# Mutating a nanobody against a Paracoccaceae RNA-binding protein

The target is an RNA-binding protein from a Paracoccaceae bacterium.

Target sequence: MKELEHCRIDKWLWACRFFKTRSISHKVVEHGKVRLNGRKLRKPSTLLRITDVITLTRGDSVIVVRVLSLPLHRGSAKNSADWYANI

Starting nanobody (both chains are numbered sequentially): EVQLAESGGGLVEPGGSLRLSCAASGRTSGIFAMGWGRQAPGKQRELVATIFSDGDTLYVDSVKGRFTISRDNAKNTVYLQMNSLKPEDTAVYYCNAIRQIGSRRSEASWGQGTQVTVSS

The predicted pose of the binder on its target:
């Protein structure tokens, strides 16, 4: 299956199930809670590429992940975990 | 490649303090985050504190207010000051560094670890 060349960070965070809704993902990025390759982001439409590193806090966890896939849709709990690697 | 050297672990009573150090050497250009993870027996390694090149820090809630991460700007060295230690903090503590290499590529490096034991 062909993967996207780019994906918005807010959509990707939602698709990978880091946040429950796209609206939540959008807000989290706008509020400066997400970093891309070390840079704090404010623009939820920022495009990701495979191998990018994302840092965020979700609950009582600091999450640092490398992007492995750029899906078109929200994944199941099982399938979405294959789209990133914890690092 | 980045080499990471941890030190400062040991045995301490509950309520005590330790200070961990981690020095980065080798290909250190492009490091944008350094931090500490820990791994207790039978558990997965978890990140507990991260410091970014702009000085921002992140902590997990379980260590917030007790642990402080800091960086020596001149030395590519990070420290973890651990106060009010609890038996639950017992783990091998690993330093990590995240480095931007090339256009939009990043790699993580981990150290060999230093044991912290908090026991009566």
């Amino acid at each position: 299956m062909k993967e996207l060349e780019h994906c918005r960070i807010d959509k990707w965070l939602w698709a990978c199930r880091f946040f429950k809704t796209r609206s939540i993902s959008h807000k989290v990025v706008e509020h400066g809670k997400v970093r891309l390759n070390g840079r704090k982001l404010r623009k939820p439409s920022t495009l990701l590429r495979i191998t990018d590193v994302i840092t965020l806090t979700r609950g009582d966890s600091v999450i640092v992940v490398r992007v492995l896939s750029l899906p078109l849709h929200r994944g199941s709990a099982k399938n979405s975990a294959d789209w990133y690697a914890n690092i | 490649e980045v080499q990471l050297a941890e030190s400062g672990g040991g045995l301490v009573e509950p309520g005590g303090s330790l200070r961990l150090s981690c020095a980065a050497s080798g290909r250190t250009s492009g490091i944008f985050a350094m931090g500490w993870g820990r791994q207790a027996p039978g558990k997965q390694r978890e990140l507990v504190a991260t410091i970014f090149s702009d000085g921002d820090t992140l902590y997990v809630d379980s260590v917030k207010g007790r642990f402080t991460i800091s960086r020596d700007n001149a030395k590519n060295t990070v420290y973890l000051q651990m106060n009010s230690l609890k038996p639950e903090d017992t783990a091998v503590y690993y330093c990590n560094a995240i480095r931007q290499i090339g256009s939009r590529r990043s790699e993580a490096s981990w150290g060999q670890g230093t044991q912290v034991t908090v026991s009566s």

All structures and effects here are computed predictions, not experimental measurements.

## Variant 1: Arg105 to Tyr

Does mutating binder Arg105 to Tyr compromise recognition of the target?

Result: No, predicted recognition is essentially unaffected. Either side chain in this CDR3 position only grazes target Thr51. Neighboring Arg104 loses its salt bridge to target Asp52 at no evident cost. The starting design remains the best so far.

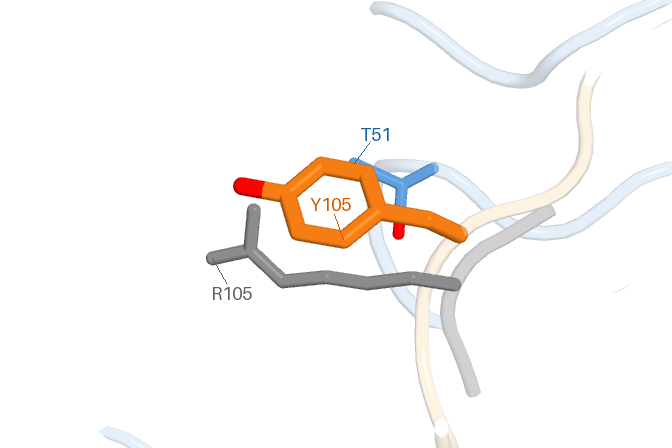
Arg105 to Tyr beside target Thr51, with the old side chain gray, the new one orange and target residues blue. Throughout, dashed lines are the polar contacts of just the one model drawn; only those that persist from model to model count as bonds in the text.

## Variant 2: Gln100 to Phe

How does Gln100 to Phe change binding?

Result: It leaves predicted binding about as is. Gln100 in CDR3 rests against target Asn37, whereas Phe meets target Val64 in a different pose. One contact seems to substitute for the other, and the mutation is not kept.

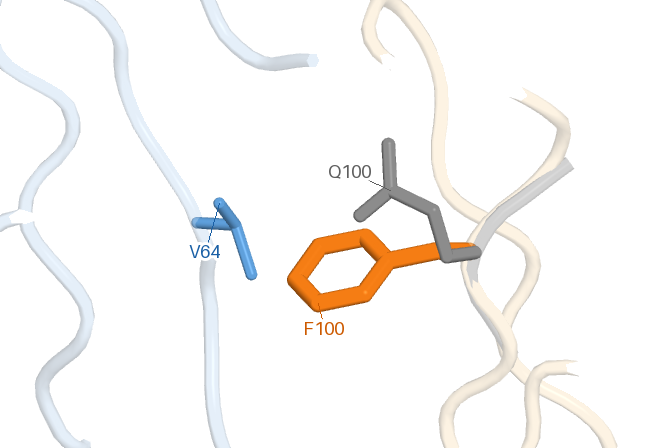
Gln100 to Phe near target Val64, with the old binder laid onto the new pose.

## Variant 3: Phe32 to Asn, Asp56 to Gly

If Phe32 to Asn and Asp56 to Gly went into the binder, would the complex be more or less stable?

Result: Far less stable, by prediction. No reliable pose emerges. Phe32 in CDR1 had covered target Asn37, Gly38 and Val53, while Asp56 in CDR2 formed salt bridges with target Arg35 and Lys40. Losing either the ring or the charge could be responsible.

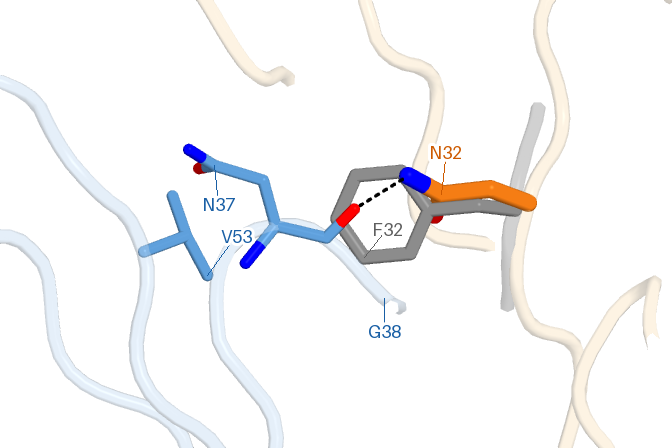
Phe32 to Asn with target Asn37, Gly38 and Val53.

## Variant 4: Phe32 to Leu

Does Phe32 to Leu raise, lower, or preserve binding?

Result: It lowers predicted binding, and the pose is uncertain. Leucine is still hydrophobic, so greasiness alone seems insufficient. A flat ring probably suits the backbone exposed around target Gly38.

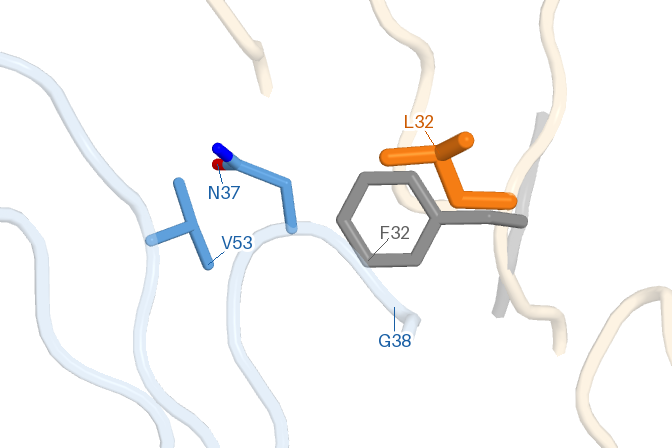
Phe32 to Leu with target Asn37, Gly38 and Val53.

## Variant 5: Phe32 to Tyr, Ser103 to Glu

Do Phe32 to Tyr and Ser103 to Glu compromise recognition?

Result: No, predicted recognition improves, and this becomes the best design so far. Tyr32 keeps a ring against target Asn37 and Gly38 but leaves Val53. Position 103 in CDR3 makes no consistent contact before or after. The contacts do not explain the gain, and neither mutation can be credited alone.

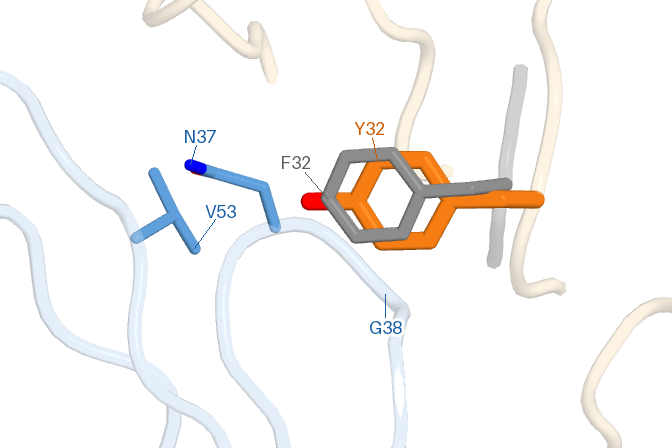
Phe32 to Tyr with target Asn37, Gly38 and Val53.

## Variant 6: Asp54 to Ser

What does Asp54 to Ser do to binding?

Result: It erodes predicted binding. Asp54 in CDR2 forms a salt bridge with target Arg35, which serine hardly reaches. A neutral hydroxyl appears to be a poor substitute for the negative charge.

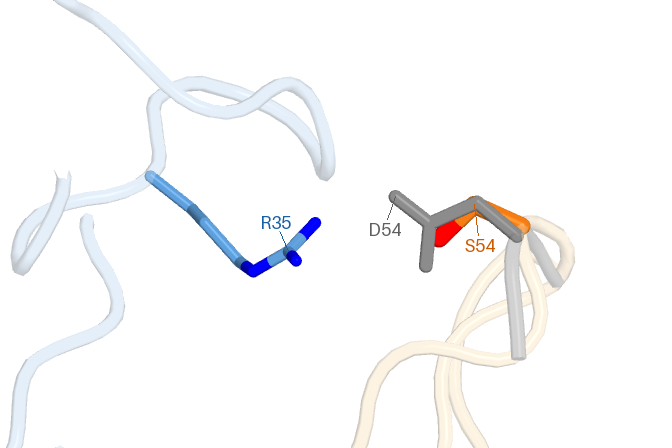
Asp54 to Ser beside target Arg35.

## Variant 7: Arg105 to Tyr, Glu107 to Ile

With Arg105 to Tyr and Glu107 to Ile, is the complex more or less stable?

Result: Less stable in the prediction. Position 105, previously without a steady partner, now hydrogen-bonds to the backbone of target Gly38 and lies against Val53, Val64 and Ile87. Position 107 trades a faint touch on target Arg66 for one on Ile87.

The pose also shifts. Binder Tyr32 leaves target Asn37 for Thr55, and binder Leu58 loses target Thr57 and Val62. New contacts may not repay what a rearrangement costs elsewhere.

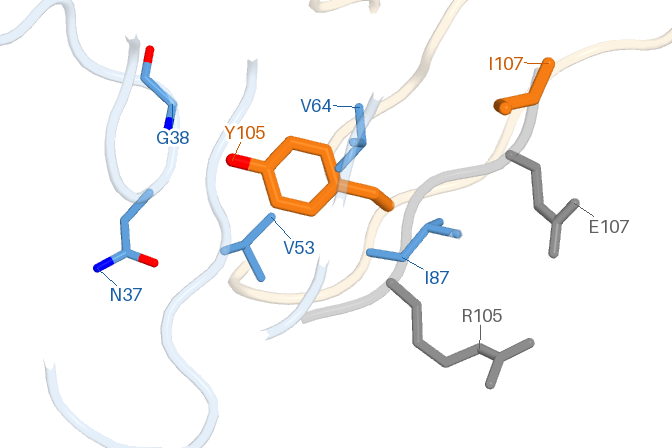
Arg105 to Tyr and Glu107 to Ile with target Asn37, Gly38, Val53, Val64 and Ile87, the old binder laid onto the new pose.

## Variant 8: Arg104 to Leu

Does Arg104 to Leu raise, lower, or preserve binding?

Result: It lowers predicted binding. Leucine keeps the contact with target Arg49 and the backbone hydrogen bond to Thr51, and it removes a positive charge near Arg49. It cannot form the salt bridge to target Asp52, however. That may be the cost, although variant 1 loses the same bridge without penalty.

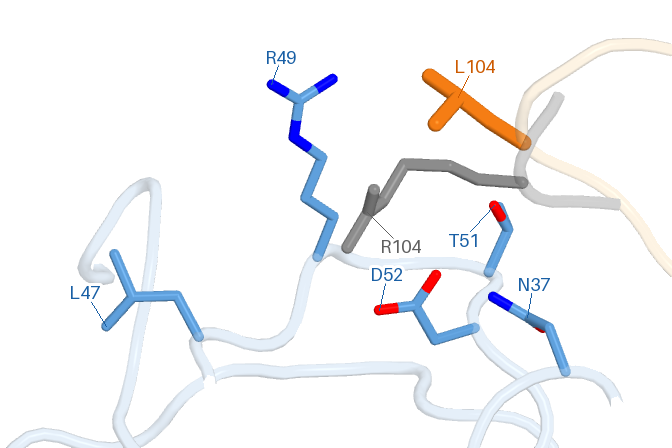
Arg104 to Leu with target Arg49, Thr51 and Asp52.

## Variant 9: Ala33 to Leu

Does Ala33 to Leu compromise recognition?

Result: No, predicted recognition improves, making this the best design so far. Alanine in this CDR1 position has no steady contact, and leucine just brushes target Thr55 and Val64. The benefit may be indirect: binder Asp56 settles against target Arg35, and binder Asp61 gains a backbone hydrogen bond with target Asp60, while binder Val60 and Ile98 lose contacts.

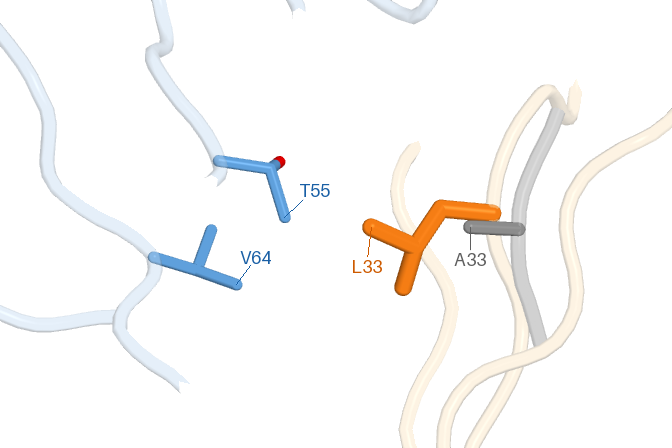
Ala33 to Leu with target Thr55 and Val64.

## Variant 10: Arg105 to Tyr

How does Arg105 to Tyr change binding now that the binder carries Tyr32, Leu33 and Glu103?

Result: It sharply erodes predicted binding, leaving no dependable pose. Arg105 had no steady target contact, so lost contacts do not explain this. The same mutation is neutral in the starting design, which suggests that its effect depends on the surrounding sequence.

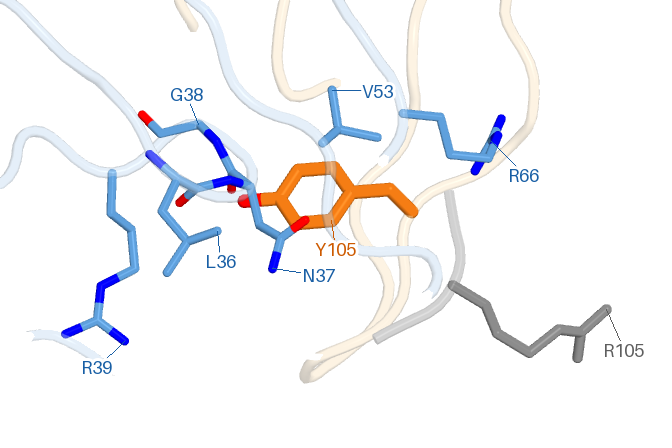
Arg105 to Tyr near target Asn37, Gly38, Val53 and Arg66, with the variant laid onto the earlier pose.

## Variant 11: Tyr32 to Lys, Tyr59 to Asn

Would Tyr32 to Lys and Tyr59 to Asn make the complex more or less stable?

Result: Much less stable, as modelled, and the binder cannot be placed with confidence. Lysine removes the ring from target Asn37 and Gly38 and adds positive charge near a basic stretch. Tyr59 in CDR2 only skimmed target Val62, but its replacement may also contribute.

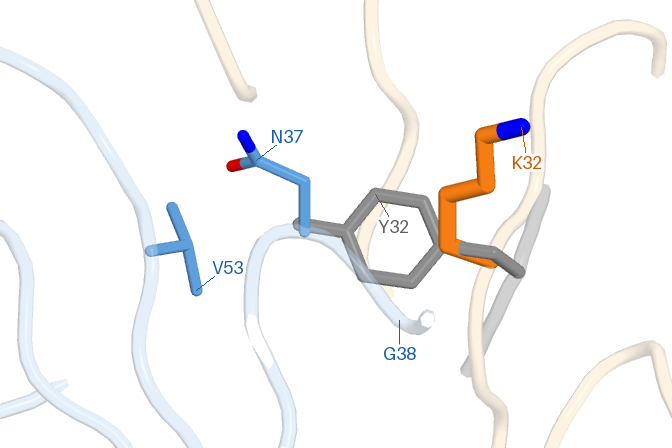
Tyr32 to Lys with target Asn37, Gly38 and Val53.

## Variant 12: Asp54 to Ala, Tyr59 to Ile

Do Asp54 to Ala and Tyr59 to Ile raise, lower, or preserve binding?

Result: They greatly lower predicted binding. The salt bridge from position 54 to target Arg35 disappears, as does the light touch of position 59 on target Val62. The missing charge is a likely cause, given variant 6, though the pair is not separated.

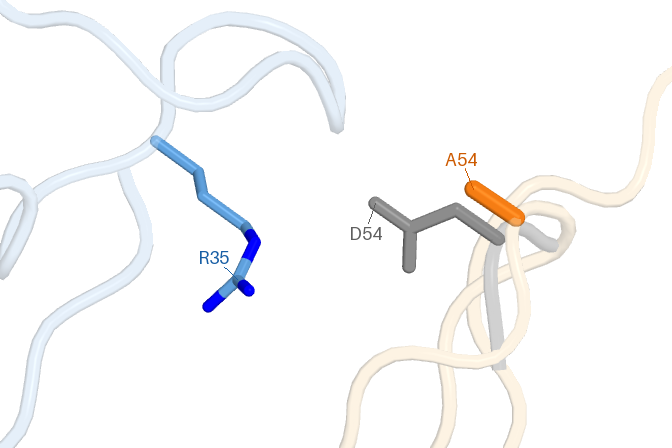
Asp54 to Ala beside target Arg35.

## Variant 13: Tyr32 to His, Asp56 to Gly

Do Tyr32 to His and Asp56 to Gly compromise recognition?

Result: Yes, predicted recognition is severely compromised. Histidine still lies against target Asn37 and Gly38, but glycine gives up the salt bridges to target Arg35 and Lys40. This points toward Asp56, without clearing the smaller, more polar ring at 32.

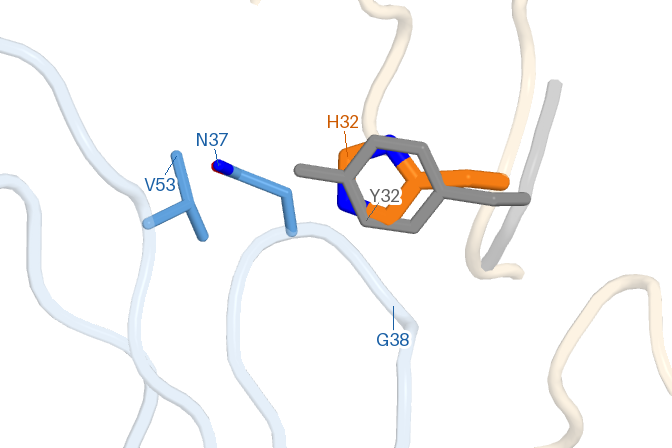
Tyr32 to His with target Asn37, Gly38 and Val53.

## Variant 14: Asp54 to Ser

What does Asp54 to Ser do to binding with Leu33 in place?

Result: It strongly erodes predicted binding. The salt bridge to target Arg35 again dwindles to a marginal touch, and binder Leu58 loses target Val62. Seeing this single mutation hurt in two backgrounds strengthens the case for an acid at 54.

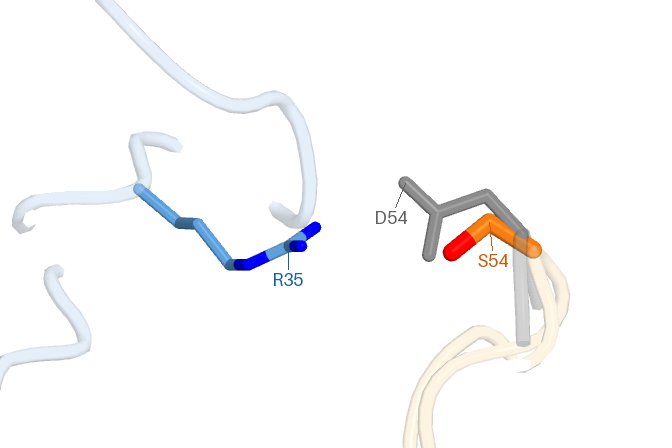
Asp54 to Ser beside target Arg35.

## Variant 15: Tyr32 to Ile, Asp54 to Arg

If the binder took Tyr32 to Ile and Asp54 to Arg, would the complex be more or less stable?

Result: Far less stable, by prediction, with no trustworthy pose. Isoleucine removes the ring over target Asn37 and Gly38. Arginine puts a positive charge where an acid paired with target Arg35, probably turning attraction into repulsion. Either could suffice.

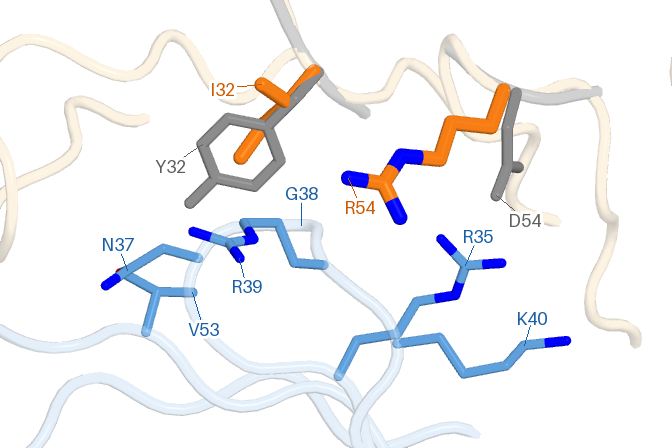
Tyr32 to Ile and Asp54 to Arg near target Arg35, Asn37, Gly38 and Lys40, with the variant laid onto the earlier pose.

## Variant 16: Phe52 to Glu, Ala108 to Asp

Do Phe52 to Glu and Ala108 to Asp raise, lower, or preserve binding?

Result: They lower predicted binding considerably. Both acids find salt bridges, Glu52 in CDR2 with target Arg35 and Asp108 in CDR3 with target Arg66. But Phe52 had covered both Arg35 and Thr55 of the target, and the Thr55 contact is gone. Burying a charge means shedding water, a cost these bridges may not repay.

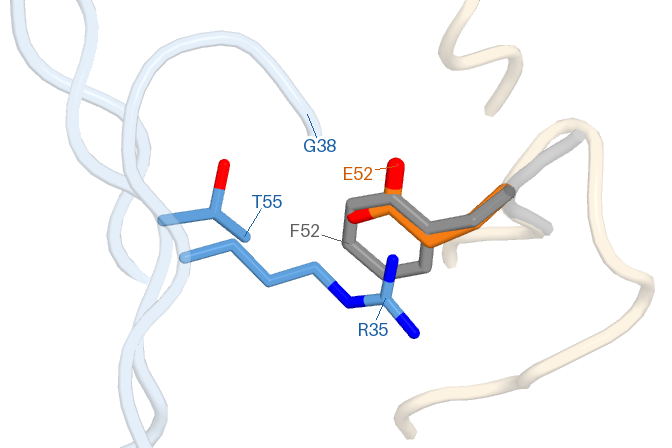
Phe52 to Glu with target Arg35, Gly38 and Thr55.

## Variant 17: Leu58 to Ile, Ser106 to Thr

Do Leu58 to Ile and Ser106 to Thr compromise recognition?

Result: Yes, predicted recognition is badly compromised. Ile58 in CDR2 still meets target Thr57 and Val62. Position 106 in CDR3 swaps a backbone hydrogen bond with target Arg66 for contact with Val53, and binder framework Leu47 loses target Val62 and Val64. Both new side chains branch close to the backbone, which might disturb the fit.

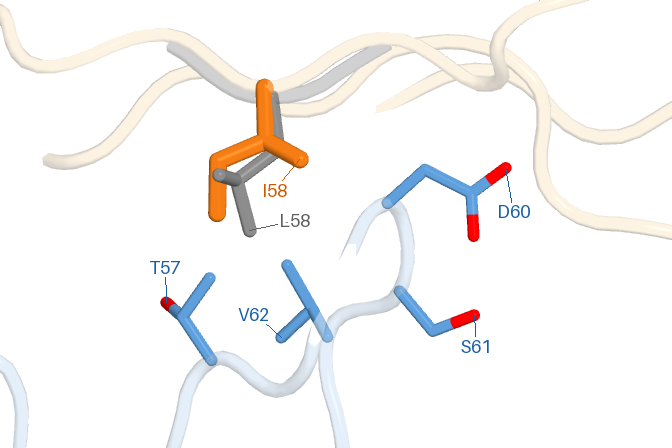
Leu58 to Ile with target Thr57, Asp60, Ser61 and Val62, the old binder laid onto the new pose.

## Variant 18: Phe52 to Leu

How does Phe52 to Leu change binding?

Result: It erodes predicted binding. Leucine keeps target Arg35 but loses Thr55, as glutamate does. The phenyl ring seems to have the breadth to span both, and aromatic faces generally pair well with arginine.

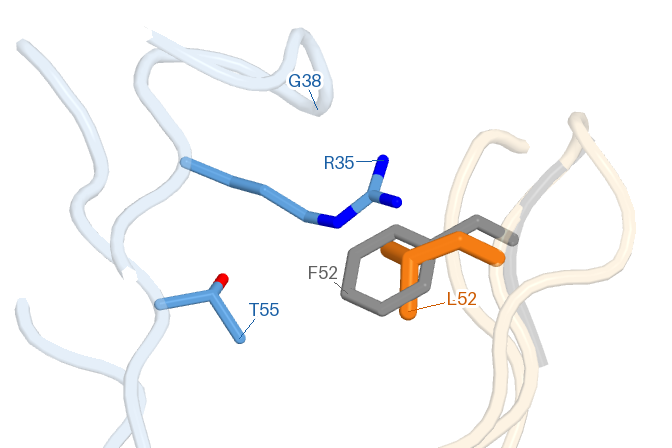
Phe52 to Leu with target Arg35, Gly38 and Thr55.

## Variant 19: Leu58 to Tyr, Ser106 to Phe

Would Leu58 to Tyr and Ser106 to Phe make the complex more or less stable?

Result: More stable in the prediction, and both mutations are kept. Tyr58 retains target Thr57 and Val62. Phe106 gives up serine's backbone hydrogen bond to target Arg66 and spreads across Asn37, Val53 and Ile87, a largely nonpolar patch that plausibly suits a ring.

As the pose shifts, binder Tyr32 leaves target Asn37, lies against Arg35 and hydrogen-bonds to Thr55, while binder Ile98 regains target Val64. The credit belongs to the pair.

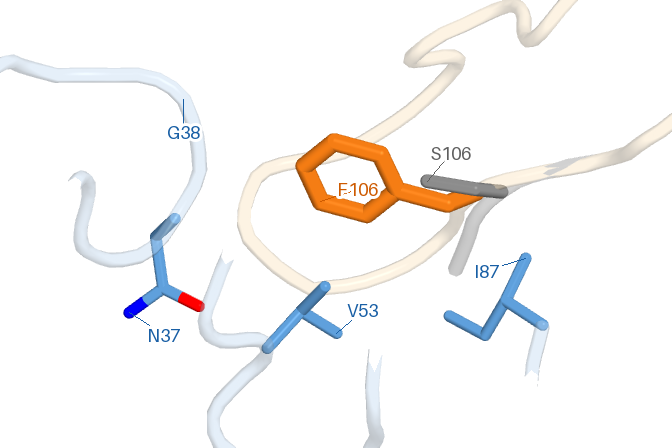
Ser106 to Phe with target Asn37, Gly38, Val53 and Ile87, the old binder laid onto the new pose.

## What this target wants from a binder

Variant 19 is the best design overall, with a confidently modelled interface and predicted binding far better than at the start. It carries Phe32 to Tyr, Ala33 to Leu, Leu58 to Tyr, Ser103 to Glu and Ser106 to Phe.

Final sequence: EVQLAESGGGLVEPGGSLRLSCAASGRTSGIYLMGWGRQAPGKQRELVATIFSDGDTYYVDSVKGRFTISRDNAKNTVYLQMNSLKPEDTAVYYCNAIRQIGERRFEASWGQGTQVTVSS

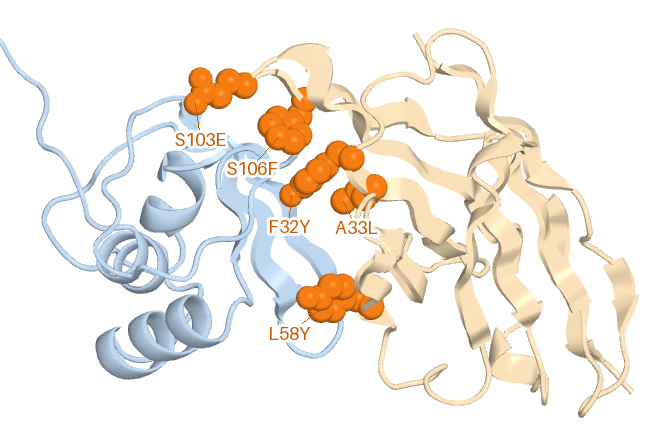
The final complex, with the target pale blue, the binder pale orange and the side chains that differ from the start as orange spheres.

The predictions favor surrounding target Arg35 with acids and rings. Binder Asp54 forms a salt bridge with it, and Asp56 pairs with both it and target Lys40, with the evidence clearest for Asp54. Binder Tyr32 and Phe52 cover target Arg35 and Thr55.

Elsewhere, they favor leucine at binder position 33 and, as a pair, aromatics at 58, against target Thr57 and Val62, and 106, against target Asn37, Val53 and Ile87. Arginine is preferred to leucine at binder position 104, beside target Asp52.

They disfavor removing the acids at binder positions 54 and 56, replacing the six-membered rings at 32 and 52, and adding tyrosine at 105 once other mutations are present. They also give no assurance that a new salt bridge or a conservative substitution will help, so each needs judging in the design that will carry it.